# Fitting a minibinder to HxsD, side chain by side chain

How do you grip a surface that mixes greasy side chains with charged and polar ones? Covering hydrocarbon is generally favorable, but a polar group taken out of water needs a new partner. That is the problem at this site on HxsD, a His-Xaa-Ser system protein from Pedobacter lusitanus.

Here is the target: MNLEYNVKLIYSNLCNAMIRNVNNNFYSISFDILQNEDIQVKIILYSYNEDEKNLVEDLMAEFSALEEKNNVLAAILTTDFKELKLRYKIYESTNS

And here is our starting minibinder, 71 residues long: MRLSSVDLQIFRQLLSNFDADIVRNLLDILREAARDEGNKGEIIDLLYDVASQSPGDAAEEIEELIRELES

This is the structural model for those sequences.
């Protein structure tokens, strides 16, 4: 996948934030860059329990701290697997 | 700090899908994680698996990190 360099940097920061902050109940993580350059993250979960709530909070706090230039919006969270992923996919569970 | 199997799957997906520029940045993260000896063996195993499947310039970056970690 060939990506613009600024998108590659956002991928790298989000990957760093995901380390130790994702578990087996995460189905997918994706993001988009909005017209005003805010970053929107969407997380689709198999189930959303207290563990996942804490992981998402830590993930988003770490990502926001790494993103010096762009404002990071609160993540869109859903357990509906039919919802569309955002433009830039970073993670999708393949465990079966 | 141990990497979970999910963490390793994340790195596998990302290292497999991107060119050398992104791969290099991801390898920097893995280099830091490998300072924890509990992670090092699994990181090396991951890197061997991914390098065998990667295009030439990404594979070279991965192989260089393997040599560094095994030295």
């Amino acid at each position: 996948m060939n990506l613009e360099y600024n998108v590659k940097l956002i991928y790298s920061n989000l990957c760093n934030a995901m380390i130790r902050n994702v578990n087996n109940n995460f189905y997918s993580i994706s993001f988009d860059i909005l017209q005003n350059e805010d970053i929107q993250v969407k997380i689709i979960l198999y189930s959303y329990n207290e563990d996942e709530k804490n992981l998402v909070e830590d993930l988003m706090a770490e990502f926001s701290a790494l993103e010096e230039k762009n404002n990071v919006l609160a993540a869109i969270l859903t357990t509906d697997f039919k919802e569309l992923k955002l433009r830039y996919k970073i993670y999708e569970s393949t465990n079966s | 700090m141990r990497l979970s199997s999910v963490d390793l799957q994340i790195f596998r997906q990302l290292l497999s899908n991107f060119d050398a520029d992104i791969v290099r940045n991801l390898l920097d993260i893995l280099r830091e994680a490998a300072r924890d000896e509990g992670n090092k063996g699994e990181i090396i195993d991951l890197l061997y698996d991914v390098a065998s499947q990667s295009p030439g310039d990404a594979a070279e970056e991965i192989e260089e990190l393997i040599r560094e970690l095994e030295s």

Every structure and every effect on binding comes from computational prediction, not measurement.

In the starting model, the binder's first helix lies against the target's Cys15, Met18, Ile19, Val22 and Tyr91. Its second helix runs along the target helix bearing Lys8, which forms salt bridges with binder Asp19 and Asp21. We compare each mutant with the reference, the best design so far.

## 1. D7L

Assuming the binder acquires D7L, the complex is predicted to be less stable. Asp7, in the first helix, rests against target Ile19 and hydrogen-bonds to the backbone of target Arg20. Leucine's side chain cannot make that bond, which may be why the mutant has no reliable placement. We keep aspartate.

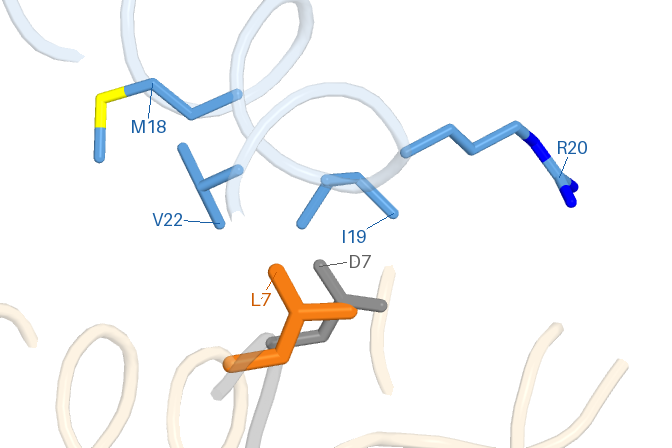
D7L near target Met18, Ile19, Arg20 and Val22, with the old side chain gray, the new one orange and the target's residues blue. These views use one predicted model apiece and draw its polar contacts as dashes; some don't hold up in repeat predictions, and the text doesn't count them.

## 2. L26M

With L26M installed, we expect an equivalent binder. This second-helix position touches target Cys15 as either leucine or methionine. Nearby contacts shuffle, but one sizeable hydrophobic residue seems to serve like the other. The reference stands.

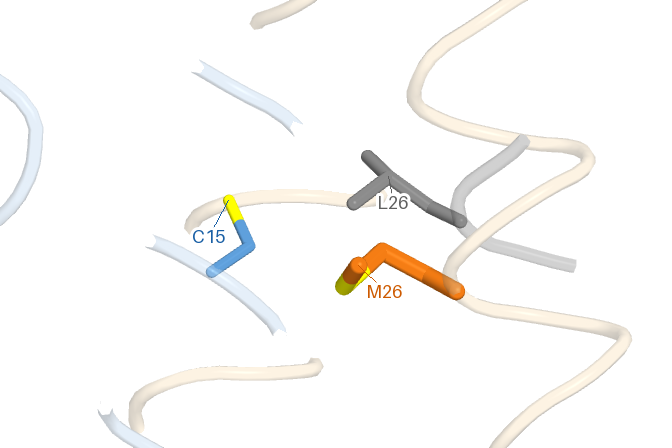
L26M beside target Cys15.

## 3. R2S

For R2S, predicted binding moves neither up nor down. Arg2, in the binder's opening loop, only grazes target Arg20, and serine does likewise. Its length and charge apparently matter little, and we leave it alone.

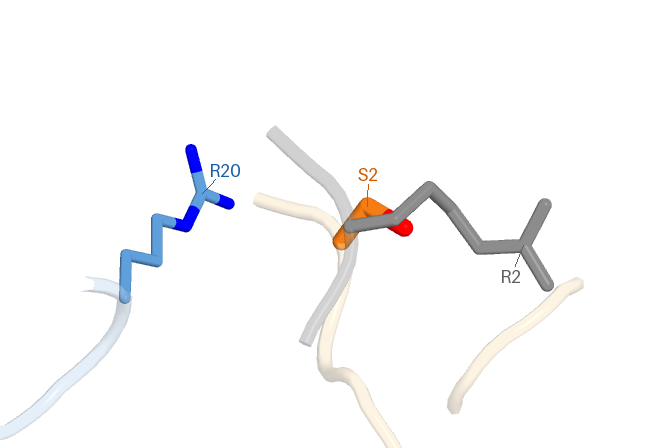
R2S near target Arg20.

## 4. L3E

Give the binder L3E, and the modelled complex becomes less stable. Leu3, in the same loop, merely brushes target Ile19 and Arg20. You might expect glutamate to suit a nearby arginine, yet the mutant finds no dependable binding position. Such faint contacts don't explain the loss. Leucine stays.

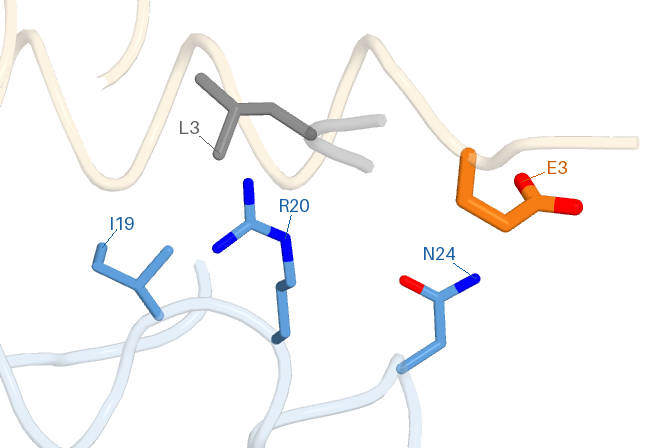
L3E, laid onto the earlier design's pose, near target Ile19, Arg20 and Asn24.

## 5. N25D

With N25D in place, the binder should be about as good as before, by prediction. Asn25, in the second helix, hardly reaches target Ser12, whereas aspartate sits against it and forms a hydrogen bond. Perhaps that bond only repays the cost of taking a charge partly out of water. We don't adopt it.

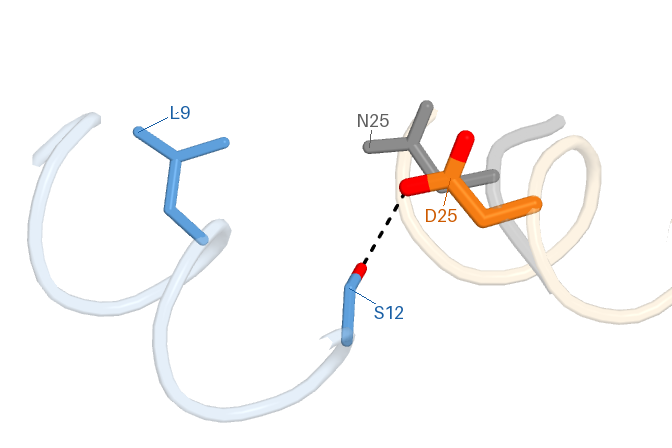
N25D beside target Leu9 and Ser12.

## 6. M1S+I29V

The forecast for M1S+I29V is no real shift in binding. At the binder's tip, Met1 lies against target Arg20 and makes a backbone hydrogen bond to it; serine also bonds to Arg20. In the second helix, Ile29 rests on target Asn16, while valine only skims Asn16 and Ile19. Both changes could be neutral, or they could cancel. Neither is carried forward.

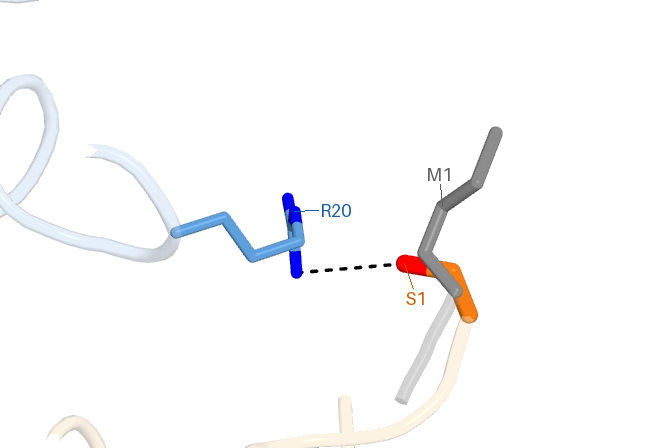
M1S beside target Arg20.

## 7. E60A

If the binder acquires E60A, the complex is predicted to be as stable as before. Position 60, in the fourth helix, has no lasting contact with the target as glutamate or alanine. The first helix picks up contacts with target Arg20 and Tyr91, to no evident benefit. The reference stands.

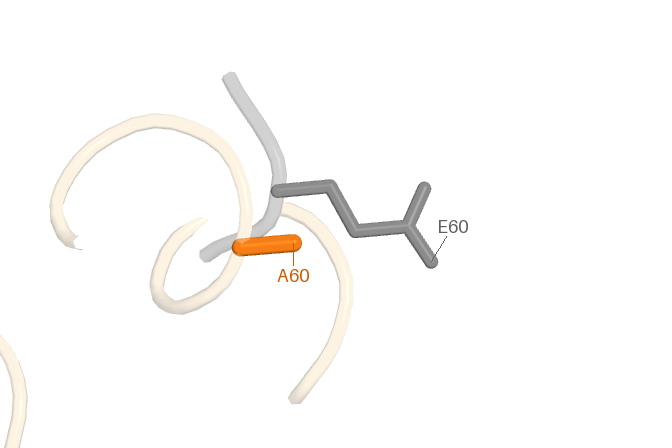
E60A, with no target residue close enough to draw.

## 8. Q9E+N25L

With Q9E+N25L installed, we predict a far superior binder. Position 9, in the first helix, only grazes target Tyr91 and Thr94 before and after. Leu25, however, settles against target Lys8, Leu9 and Ser12, where asparagine hardly reached. Binder Asp21 also gains contact with target Tyr5.

Leucine plausibly suits the hydrocarbon of that target leucine and lysine, but this pair cannot apportion the credit. Both changes enter the reference.

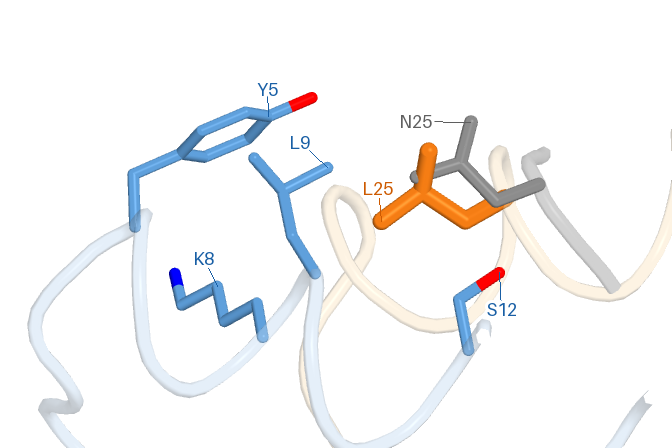
N25L among target Tyr5, Lys8, Leu9 and Ser12.

## 9. I10V+N17G

For I10V+N17G, predicted binding goes down. Ile10, in the first helix, nestles against target Met18, Val22 and Tyr91, and the shorter valine loses Val22. Loop position 17 has no persistent target contact either way, though glycine could loosen the backbone. Either change might be responsible, and we take neither.

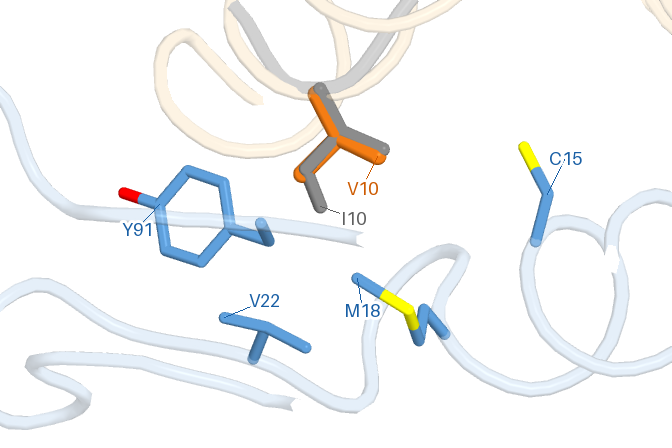
I10V near target Cys15, Met18, Val22 and Tyr91.

## 10. M1L+I29Y

Assuming the binder acquires M1L+I29Y, the modelled complex is far less stable. Leu1 stays on target Arg20, adding a backbone hydrogen bond but losing Ile19. Tyr29 keeps target Asn16 and reaches Ile19. Meanwhile binder Asp21 and Leu25 lose packing against target Lys8, and Asp21 leaves Tyr5. The bulky ring may displace the second helix, although we cannot separate the changes. We discard both.

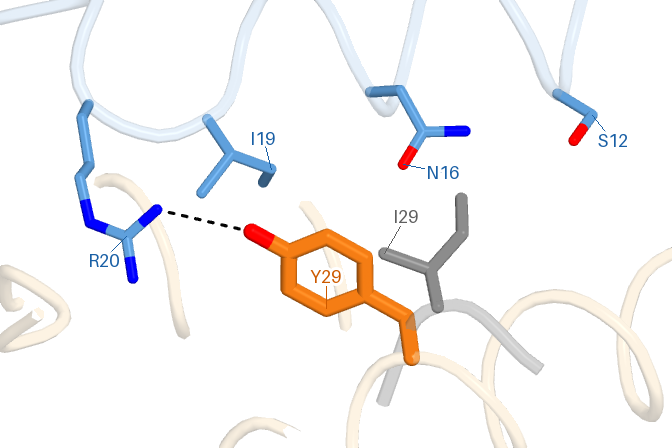
I29Y near target Ser12, Asn16, Ile19 and Arg20.

## 11. M1S

With M1S alone, we expect a superior binder. Methionine touches target Ile19 and Arg20 in the reference; serine touches only Arg20. Binder Asp19 draws against target Lys8, while binder Phe18 loses contacts. A large side chain seems unnecessary at the tip, though the contacts don't clearly explain the gain. Ser1 joins the reference.

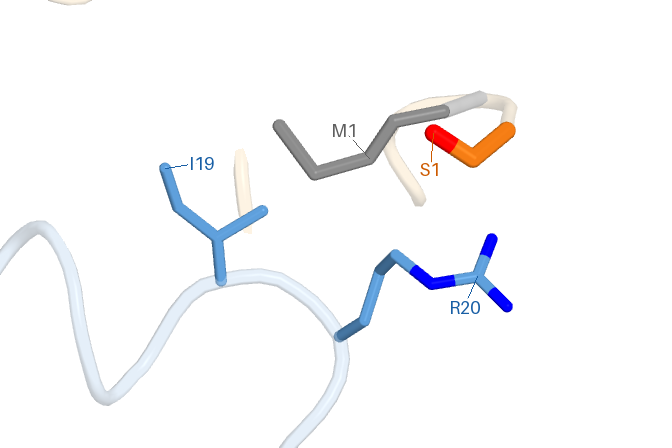
M1S near target Ile19 and Arg20.

## 12. L25S

For L25S, predicted binding drops steeply. Serine gives up leucine's hold on target Lys8 and Leu9 and scarcely meets Ser12. Binder Asp21 also loses target Tyr5. This time position 25 is isolated, and the result supports a need for hydrophobic bulk that asparagine and aspartate also lack. Leucine stays.

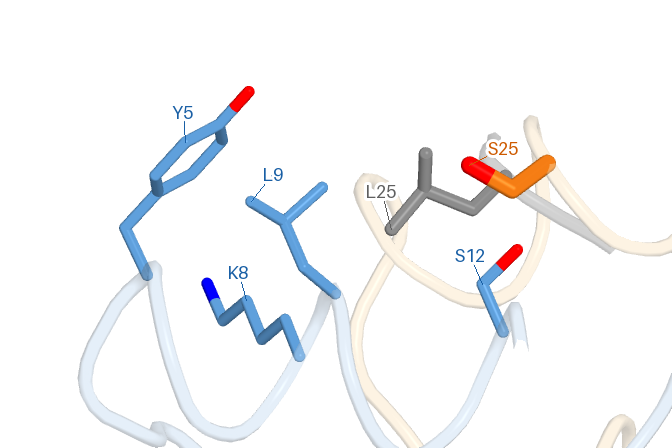
L25S among target Tyr5, Lys8, Leu9 and Ser12.

## 13. Q13G

Give the binder Q13G, and the complex is predicted to be far less stable. Gln13, in the first helix, lies against target Tyr91 and hydrogen-bonds to the backbone of Glu92 on the same strand. Glycine can do neither, and tends to destabilize helices. Any of these could explain why the mutant has no trustworthy placement. We keep glutamine.

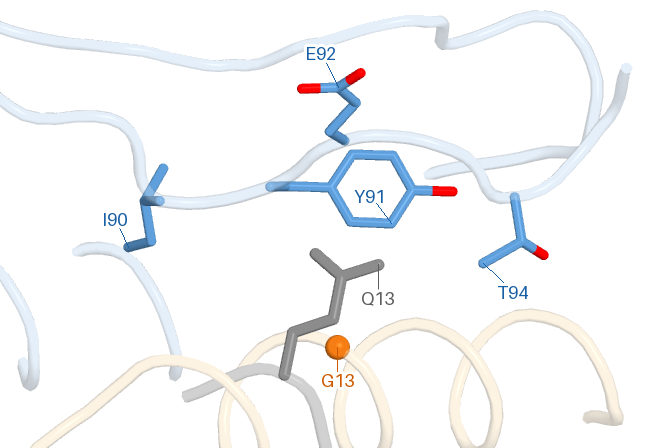
Q13G beside target Ile90, Tyr91, Glu92 and Thr94.

## 14. F11S

With F11S installed, the model gives us a far inferior binder. Phe11, in the first helix, covers target Cys15 and Ile19; serine retains just a glancing touch on Ile19. Contacts gained near the binder's tip don't compensate, presumably because this nonpolar patch needs a broad cover. Phenylalanine stays.

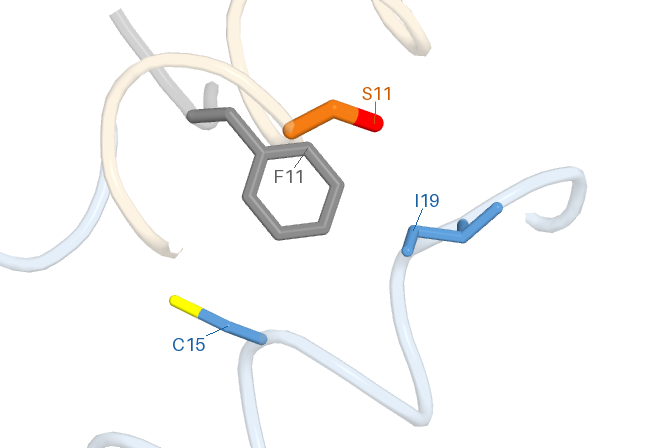
F11S beside target Cys15 and Ile19.

## 15. S1G

For S1G, predicted binding holds level. Serine leans on target Arg20 and glycine hardly meets it, so the advantage over methionine probably comes from smallness more than from the hydroxyl. We stay with serine.

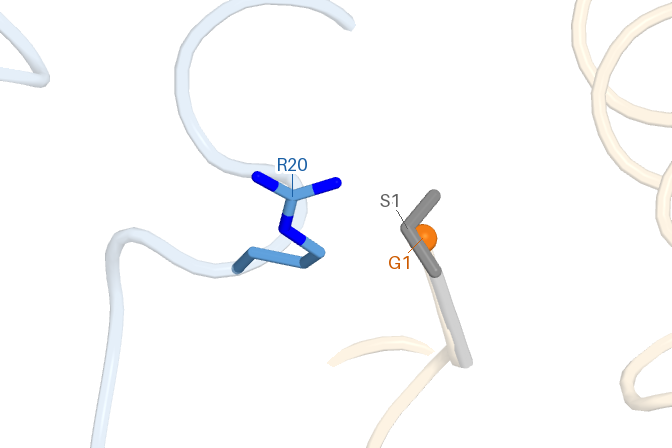
S1G near target Arg20.

## 16. I29V

Assuming the binder acquires I29V alone, we predict a far less stable complex. Valine still touches target Asn16, but binder Leu14, Asp19 and Asp21 lose packing against target Tyr11, Lys8 and Tyr5, respectively. Isoleucine's extra carbon may help seat the second helix. Yet M1S+I29V was neutral earlier, so either serine masked the cost or the cost depends on the surrounding sequence. We keep isoleucine.

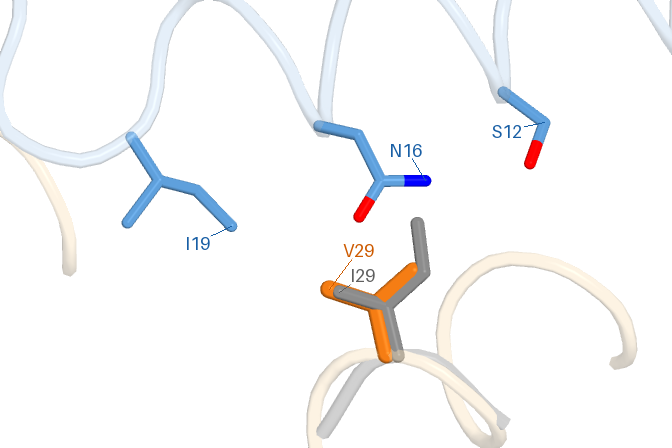
I29V near target Ser12, Asn16 and Ile19.

## 17. L26T

With L26T installed, we expect a superior binder. Leucine touches target Cys15, whereas threonine makes no sustained target contact. Elsewhere, binder Ser1 gains a backbone hydrogen bond to target Arg20, Val6 reaches target Asn24, and Ile10 reaches target Ile19, though Leu14 loses target Tyr11. A smaller residue may let the helices settle in a way that neither leucine nor methionine allows. Thr26 joins the reference.

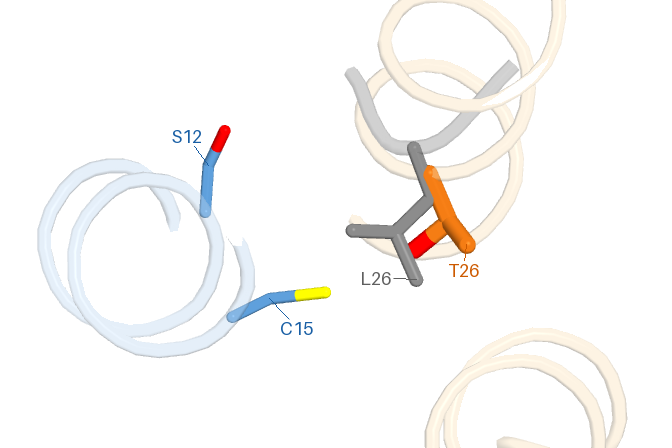
L26T near target Ser12 and Cys15.

## What this target wants

The best design carries M1S+Q9E+N25L+L26T. It is predicted to bind far better than the start, with a confidently modelled interface.

Here is its sequence: SRLSSVDLEIFRQLLSNFDADIVRLTLDILREAARDEGNKGEIIDLLYDVASQSPGDAAEEIEELIRELES

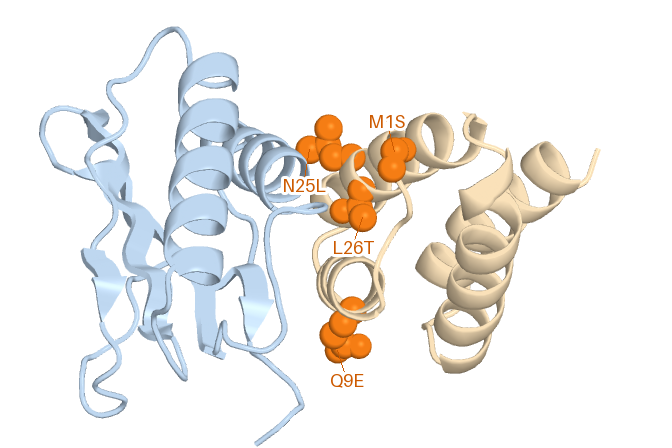
The final complex, with the target pale blue, the binder pale orange and the side chains that differ from the start as orange spheres.

The predictions favor substantial hydrophobic side chains in three binder positions: Phe11 over target Cys15 and Ile19, Leu25 against target Lys8, Leu9 and Ser12, and Ile29 by target Asn16. Binder Ile10 probably belongs with them, though it was never changed alone. The predictions also favor polar side chains that bond to the target's backbone, Asp7 to Arg20 and Gln13 to Glu92. Binder Asp19 and Asp21 keep their salt bridges to target Lys8, and binder Val6 and Leu14 add nonpolar contact, but none was varied.

Smaller residues are preferred at binder positions 1 and 26, while positions 2 and 60 tolerate the changes tried, and Glu9's own contribution is unknown. On these predictions, avoid shrinking the hydrophobic anchors, removing the backbone-binding side chains or putting glutamate at position 3, and be wary of tyrosine at position 29.